Designing a minibinder for a Reichenbachiellaceae cytochrome c

The target was cytochrome c from Reichenbachiellaceae.

Target sequence: MINRYLMALMVAALFACGGGKEQNEEENSGLNSRDEIRLKQYQVQGAKIYATYCANCHQQDGKGLASLYPPLAGADYLLENLPRAACIIKNGQSKEIEVNGVTYNQMMPGNPITNLEVAEVLTYIANAWGNEAGLVGVKDVDKWIDECEEN

Starting minibinder sequence: QTEALIQDVLEDMENEEDSIFVVMFILMKNGNSLEEVRAKAKEYYPSVSDAIIDERLASFQQQYADIKAMENQ

Predicted starting complex, target first:
């Protein structure tokens, strides 16, 4: 009867072996080494994209401007739904929204940037000003933008 | 180790611009000269024109310098 438990354990070990390539030892920040490289690139490029397309309204410190432009720093609306944020960056936003309990109804225009550039700036925003969301990869952004709702 | 990392990147080449940056970074970090990085990038991406490879390399040089500057702060 004990040999049946050993056989079952060996079968479970084989399944764990076959599915267990989780790249655990190369991750200093919880990412594999390739995604650590992407994170560095996306943060540097994202900062430039932010300065060009975003900072005039959302400000250099991400705090926005009174009730006119919402914050991105510590923003519940942004941080709770990164796919929505990607769609807004690409396509713009004309709906009334609530950010940290404050209502905003200023239109935000879409931006003439690629999906890689959306991933870069969203990675920058999501890891700036005390945020720590990790990498927003271009493969995820491609999928999210294909599925955007209008407006 | 280096080659294995590059092969993992090459297996997932849905976005060429994203993929080629990671390959160039790995090569540069492992001591290759820019000339060697260029040559290996052409080998890994044989369907990409020389003009596009050179554009990616120039962009890579700028981004690599920016990353090093960021890390020194």
């Amino acid at each position: 009867m004990i040999n049946r438990y050993l056989m079952a354990l060996m079968v479970a070990a084989l399944f764990a072996c076959g599915g267990g390539k989780e790249q655990n030892e190369e991750e200093n920040s919880g990412l594999n080494s390739r995604d650590e490289i992407r994170l560095k690139q996306y943060q540097v490029q994202g900062a430039k994209i932010y300065a060009t397309y975003c900072a005039n309204c959302h400000q250099q410190d991400g705090k926005g401007l009174a009730s006119l432009y919402p914050p991105l720093a510590g923003a519940d609306y942004l941080l709770e739904n990164l796919p929505r944020a990607a769609c807004i960056i690409k396509n713009g936003q004309s709906k009334e929204i609530e950010v940290n309990g404050v209502t905003y109804n200023q239109m935000m225009p879409g931006n003439p940037i690629t999906n890689l550039e959306v991933a870069e700036v969203l990675t920058y925003i999501a890891n700036a000003w005390g945020n720590e969301a990790g990498l927003v990869g271009v493969k995820d952004v491609d999928k999210w933008i294909d599925e955007c709702e209008e407006n | 180790q280096t080659e294995a990392l590059i092969q993992d990147v090459l297996e997932d080449m849905e976005n060429e611009e994203d993929s080629i940056f990671v390959v160039m970074f790995i090569l540069m970090k492992n001591g290759n000269s820019l000339e060697e990085v260029r040559a290996k990038a052409k080998e890994y991406y044989p369907s990409v024109s020389d003009a596009i490879i050179d554009e990616r390399l120039a962009s890579f040089q700028q981004q690599y310098a920016d990353i090093k500057a960021m890390e020194n702060q």

All structures and binding outcomes here were predicted from computed models of the two proteins together, and none was measured.

The first trial made the binder replacements Glu14Lys + Phe21Leu. Glu14, in a loop, had rested against target Lys139, and Phe21, in helix 2, against target Ile37 and Gln41. Predicted affinity was about the same, so the starting design stood. The binder shifted, Lys14 found no steady partner, and Leu21 made a backbone hydrogen bond with Gln41. Neither original side chain seemed essential.

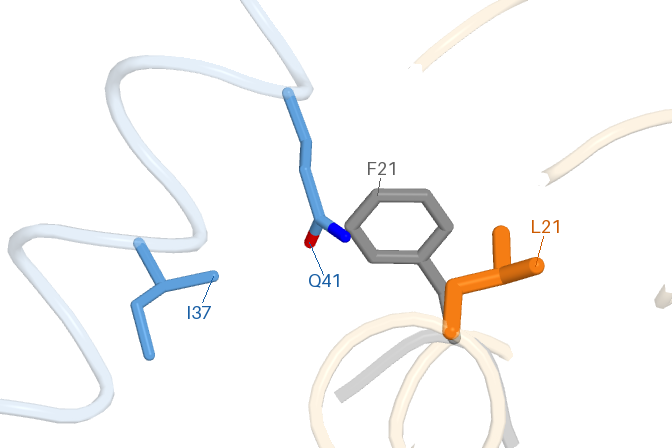
Phe21Leu beside target Ile37 and Gln41, with the old side chain gray, the new one orange and target residues blue. Throughout, dashed lines are the polar contacts of just the one model drawn; the text goes by what most predictions agree on, which may be fewer bonds.

The second trial made Asp18Glu in helix 2, where the aspartate had formed a salt bridge with target Arg38, hydrogen-bonded to Tyr42 and touched Val138. Predicted affinity rose, and the replacement was kept. Glu18 preserved both polar interactions and lay against target Arg38, Tyr42 and Leu116, while binder Met13 gained contact with Arg34 and Arg38 of the target. The extra methylene probably added packing without pulling the carboxylate from its partners.

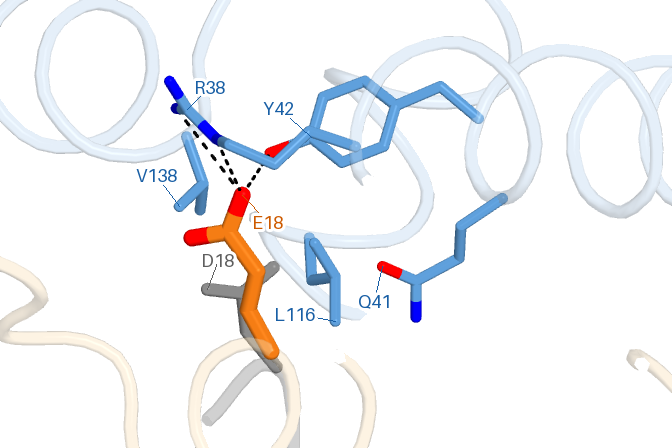
Asp18Glu among target Arg38, Tyr42, Leu116 and Val138.

Asp66Phe, in helix 4, replaced a residue that had touched target Val44 and paired with Lys48. Predicted binding was weaker than for the best design so far, and Asp66 stayed. The ring still met Val44, but the salt bridge disappeared and binder Met70 lost its own contact with that valine. The bulky ring may have disturbed neighboring packing while offering Lys48 nothing.

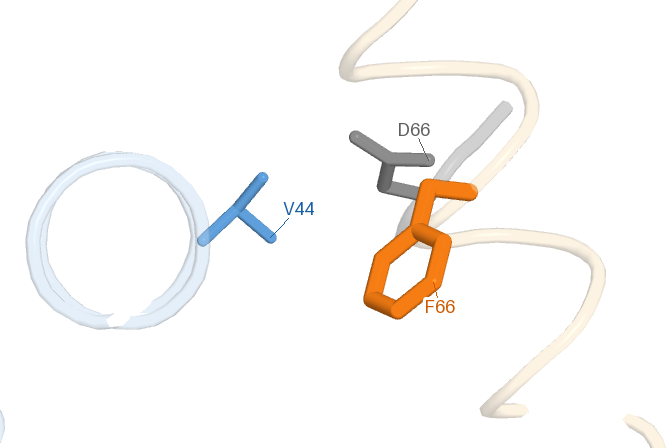
Asp66Phe near target Val44, with the old binder superimposed on the new pose.

Next came Phe25Tyr + Gln63Glu. Phe25, in helix 2, had leaned on target Ile37, and Gln63, in helix 4, on target Gln45. Predicted affinity fell, and the pair was dropped. Both contacts survived, and Glu63 added a hydrogen bond to target Gln41, so the contacts did not explain the decline.

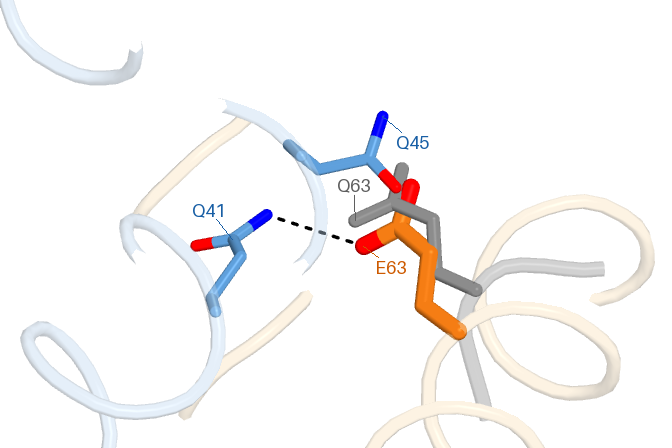
Gln63Glu beside target Gln41 and Gln45.

The fifth trial combined Asp8Tyr + Glu17Arg. Asp8, in helix 1, had only grazed target Arg34, while Glu17, in helix 2, had rested on target Leu116. Predicted binding was far weaker, and neither was kept. Tyr8 lay against target Leu31 and Arg34, and Arg17 retained Leu116 while pairing with target Glu120. However, the binder loop lost its contacts with target Val138 and Lys139. The new interactions may have come at the expense of the loop's fit, though neither replacement could be blamed alone.

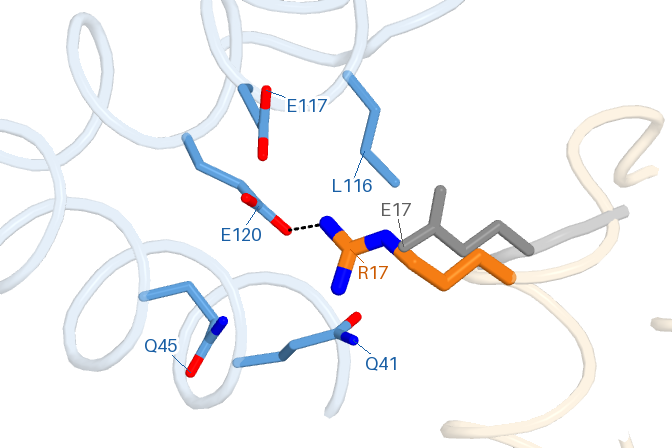
Glu17Arg near target Leu116, Glu117 and Glu120.

Met13Leu changed the loop residue that lay against target Arg34 and Arg38. Predicted binding was stronger, and Leu13 joined Glu18 in the best design so far. Leucine touched the same arginines, so the contacts offered no direct explanation. Its less flexible side chain may have settled against their hydrocarbon stems at a smaller entropic cost.

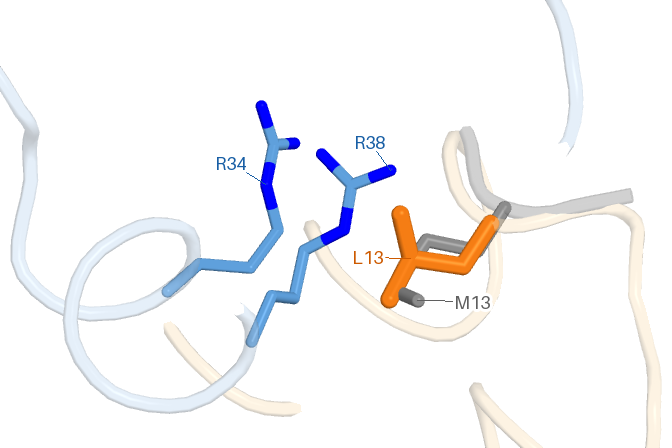
Met13Leu beside target Arg34 and Arg38.

The seventh trial, Glu14Asp, shortened the loop residue that formed a salt bridge with target Lys139. Predicted affinity hardly moved, and Glu14 stayed. Aspartate made the same bridge, suggesting that the flexible lysine could accommodate either length.

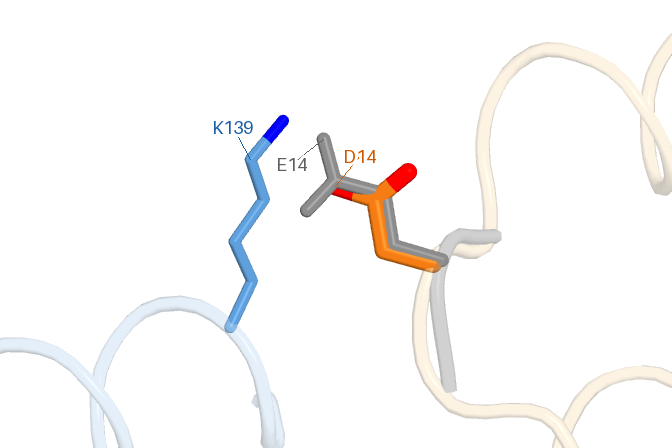
Glu14Asp beside target Lys139.

Glu18Arg + Phe21Tyr altered helix 2. Glu18 had engaged target Arg38, Tyr42 and Leu116, and Phe21 had covered target Ile37 and Gln41. Predicted affinity fell sharply, and the pair was discarded. In a shifted pose, Arg18 touched target Val138 and paired with Asp142, Tyr21 made a backbone hydrogen bond with Gln41, and binder Leu13 left target Arg34. Placing a positive charge beside Arg38 was a likely cause, although it was not tested alone.

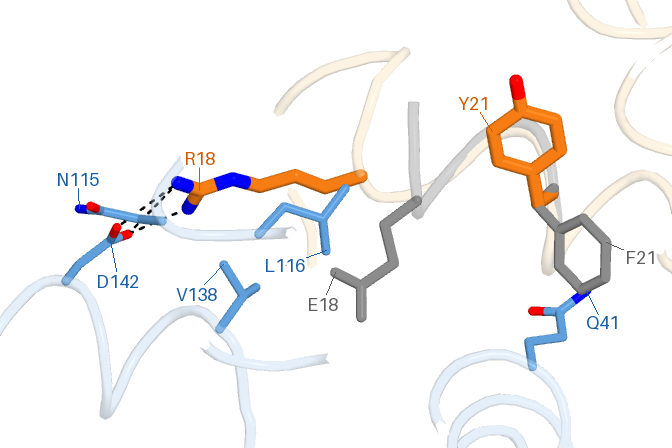
Glu18Arg + Phe21Tyr near target Gln41, Leu116, Val138 and Asp142, with the old binder superimposed on the new pose.

The ninth trial made Phe21Tyr + Val22Glu. Both original residues had touched target Ile37, and Phe21 had also met Gln41. The result was weaker predicted binding, and neither was retained. Tyr21 again made the backbone hydrogen bond, while Glu22 left Ile37 for target Arg34 and Arg38, forming a salt bridge with the former. Binder Leu13, Asn15 and Glu17 each lost a contact, so the new charge pair apparently failed to repay the lost packing.

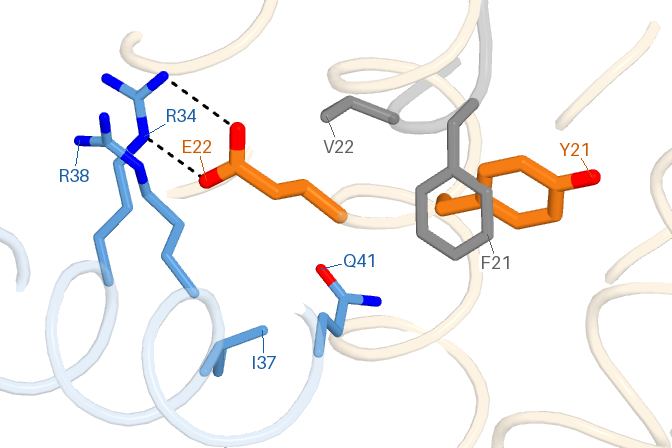
Phe21Tyr + Val22Glu among target Arg34, Ile37, Arg38 and Gln41.

Gln1Ser changed the binder's amino terminus, which had no lasting contact with the target. Predicted binding was essentially unchanged, and Gln1 stayed. Serine found no partner either, as might be expected outside the interface.

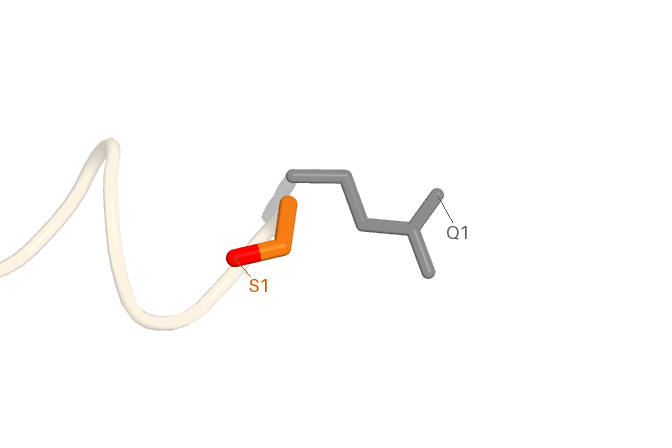
Gln1Ser, with no target residue near enough to be drawn.

In the eleventh trial, Glu17Ser shortened the helix 2 side chain resting on target Leu116. Predicted affinity fell, so Glu17 remained. Serine only brushed the leucine, suggesting that glutamate's longer carbon chain had supplied useful packing.

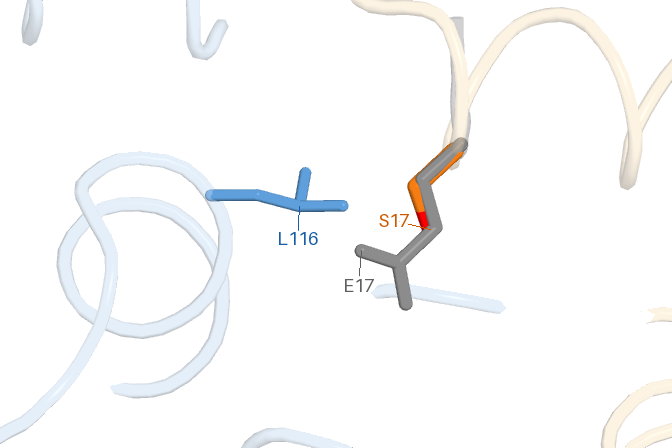
Glu17Ser beside target Leu116.

Asp8Tyr + Asp66Glu followed. Asp8 had lightly touched target Arg34, and Asp66 had met target Val44 and paired with Lys48. Predicted binding was weaker, and both were dropped. Tyr8 merely skimmed target Glu27, while Glu66 preserved the aspartate's interactions. These small differences did not account for the result.

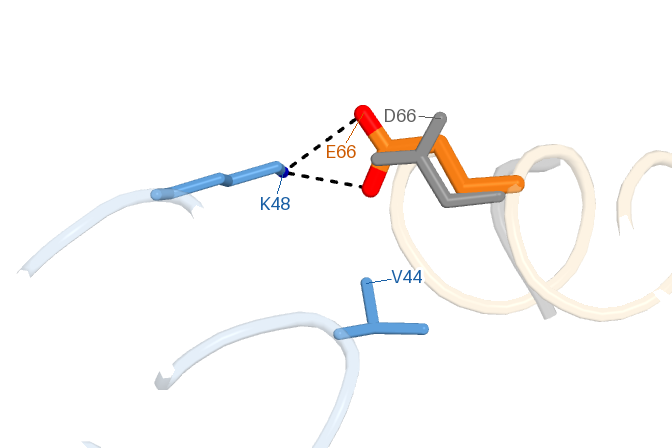
Asp66Glu beside target Val44 and Lys48.

The thirteenth trial combined Glu14Ser + Ser19Ala. Glu14 had paired with target Lys139, whereas Ser19, in helix 2, had no regular partner on the target. Predicted affinity stayed about level, and the best design so far stood. Neither new residue held a target contact, suggesting again that the Lys139 salt bridge contributed little.

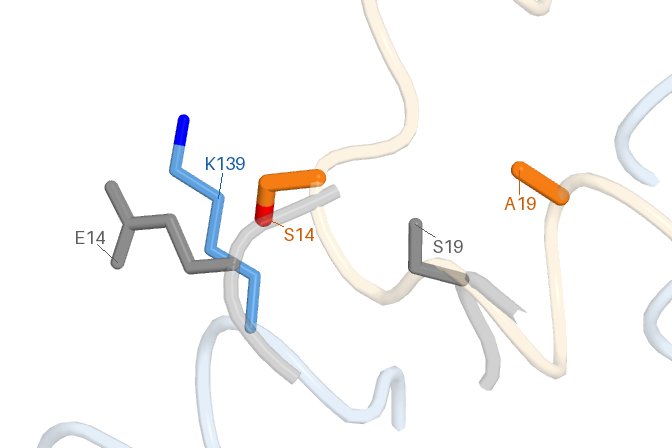
Glu14Ser + Ser19Ala with target Lys139.

In Asp12Glu + Phe25His, the helix 1 aspartate had formed a salt bridge with target Arg34, and the helix 2 phenylalanine had leaned on target Ile37. Predicted affinity rose, and both were carried forward. Glu12 lay against Arg34 without the bridge, and His25 still met Ile37. Binder Phe21 exchanged its packing for a backbone hydrogen bond with target Gln41, which binder Gln63 now also touched and hydrogen-bonded. The helices may have seated better, but similar Gln41 contacts had appeared in discarded designs, and neither replacement could be credited alone.

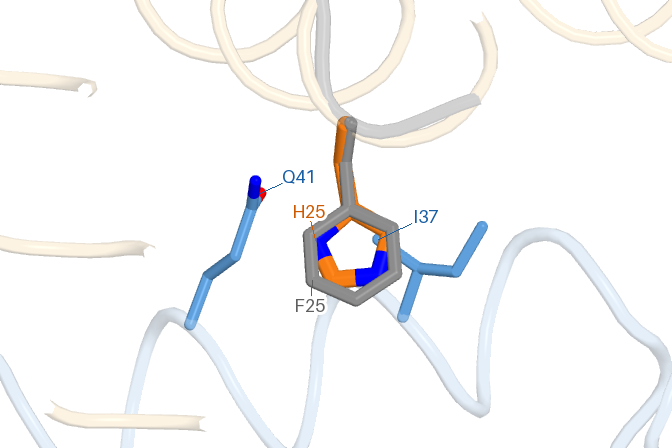
Phe25His near target Ile37 and Gln41, with the old binder superimposed on the new pose.

The fifteenth trial made Phe21Tyr + Asp66Leu. Phe21 had its backbone hydrogen bond with target Gln41, and Asp66 its contacts with target Val44 and Lys48. Predicted binding was much the same, and neither was adopted. Tyr21 kept the hydrogen bond, while Leu66 lay against both Val44 and Lys48. Packing along the lysine, which phenylalanine had not achieved, may have offset the missing salt bridge.

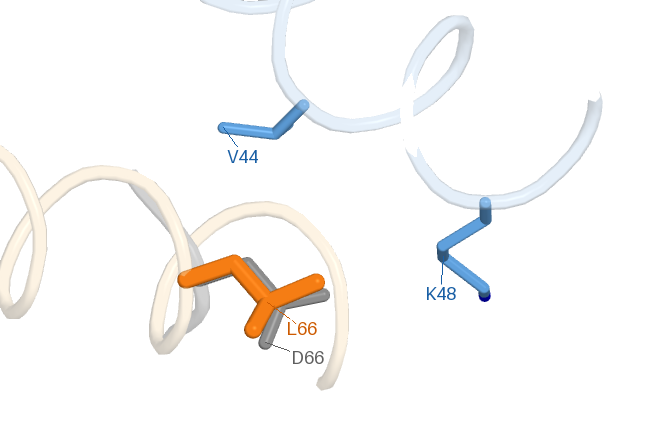
Asp66Leu beside target Val44 and Lys48.

Leu13Pro replaced the loop residue nestled against target Arg34 and Arg38. Predicted affinity fell, and Leu13 was retained. Proline scarcely reached target Arg38 and Lys139. Nearby, binder Glu12 lost Arg34, and binder Asp8 and Glu14 traded their salt bridges for other contacts. Proline's short, constrained ring probably both removed packing and reshaped the loop.

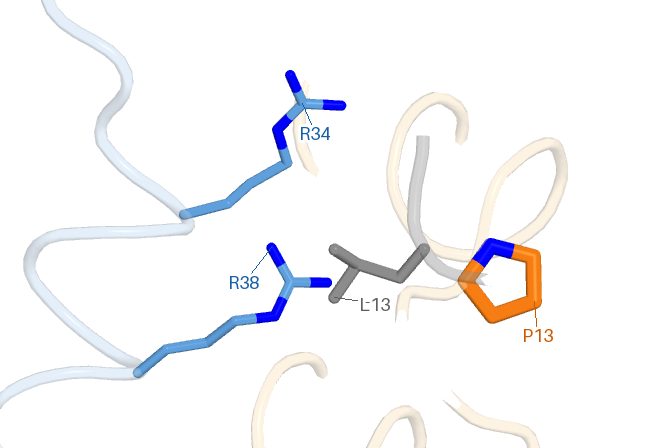
Leu13Pro near target Arg34 and Arg38.

Glu12Leu changed the helix 1 residue lying along target Arg34. Predicted binding was far weaker, so Glu12 stayed. Leucine made only glancing contact with the arginine, and binder Gln63 lost its hydrogen bond to target Gln41. An acidic side chain probably helped hold this part of the binder near Arg34, even without a direct salt bridge.

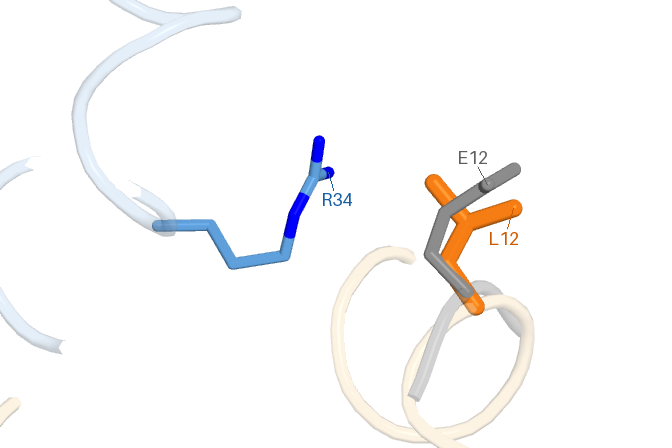
Glu12Leu beside target Arg34.

The eighteenth trial made Gln63Glu alone, where the helix 4 glutamine had hydrogen-bonded to target Gln41 and touched both it and Gln45. Predicted affinity fell, as it had when this replacement was paired, and Gln63 remained. Glutamate kept the same contacts, which left the loss unexplained. One possibility was the cost of partly removing a charged group from water between neutral partners.

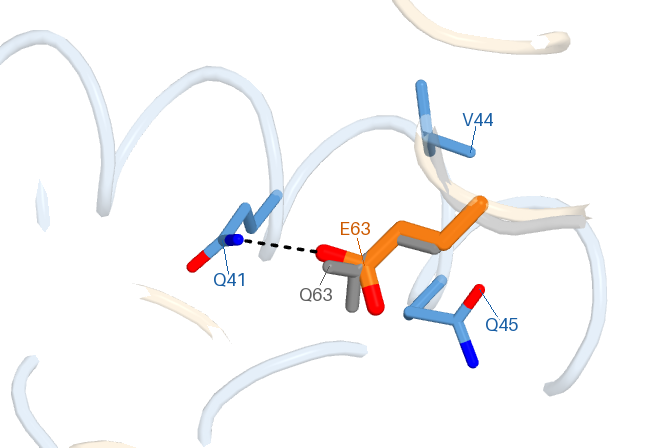
Gln63Glu among target Gln41, Val44 and Gln45.

The best design overall carried Asp12Glu + Met13Leu + Asp18Glu + Phe25His. Its predicted binding was far stronger than that of the starting design, and its interface was modeled with confidence.

Final sequence: QTEALIQDVLEELENEEESIFVVMHILMKNGNSLEEVRAKAKEYYPSVSDAIIDERLASFQQQYADIKAMENQ

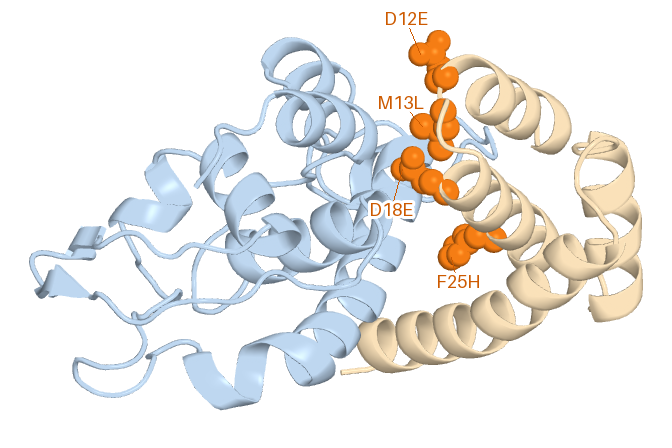
The whole final complex, with the target pale blue, the binder pale orange and side chains that differ from the start as orange spheres.

The predictions favored a binder that met target Arg34 and Arg38 with both negative charge and close packing. On the binder, this meant Glu12 along Arg34, supported by Leu5, Asp8 and Val9, a leucine at position 13 against both arginines, and a glutamate at position 18 reaching target Arg38, Tyr42 and Leu116. Binder Glu17 also had the length to cover Leu116, while binder Val22, His25 and Ile26 surrounded target Ile37. In helix 4, the predictions favored neutral Gln63 against target Gln41 and Gln45, and the retained Asp66, Ile67, Met70 and Glu71 covered target Lys40, Val44 and Lys48. Binder positions 1, 14 and 19 appeared tolerant, as did position 21 in some combinations.

The replacements to avoid, judged singly by predicted affinity, were leucine at binder position 12, proline at 13, serine at 17, glutamate at 63 and phenylalanine at 66. Arginine at 17 or 18, glutamate at 22 and tyrosine at 8 were disfavored only in pairs, so the case against each was less certain. A new salt bridge did not raise predicted affinity in those pairs, where established contacts were lost along the way.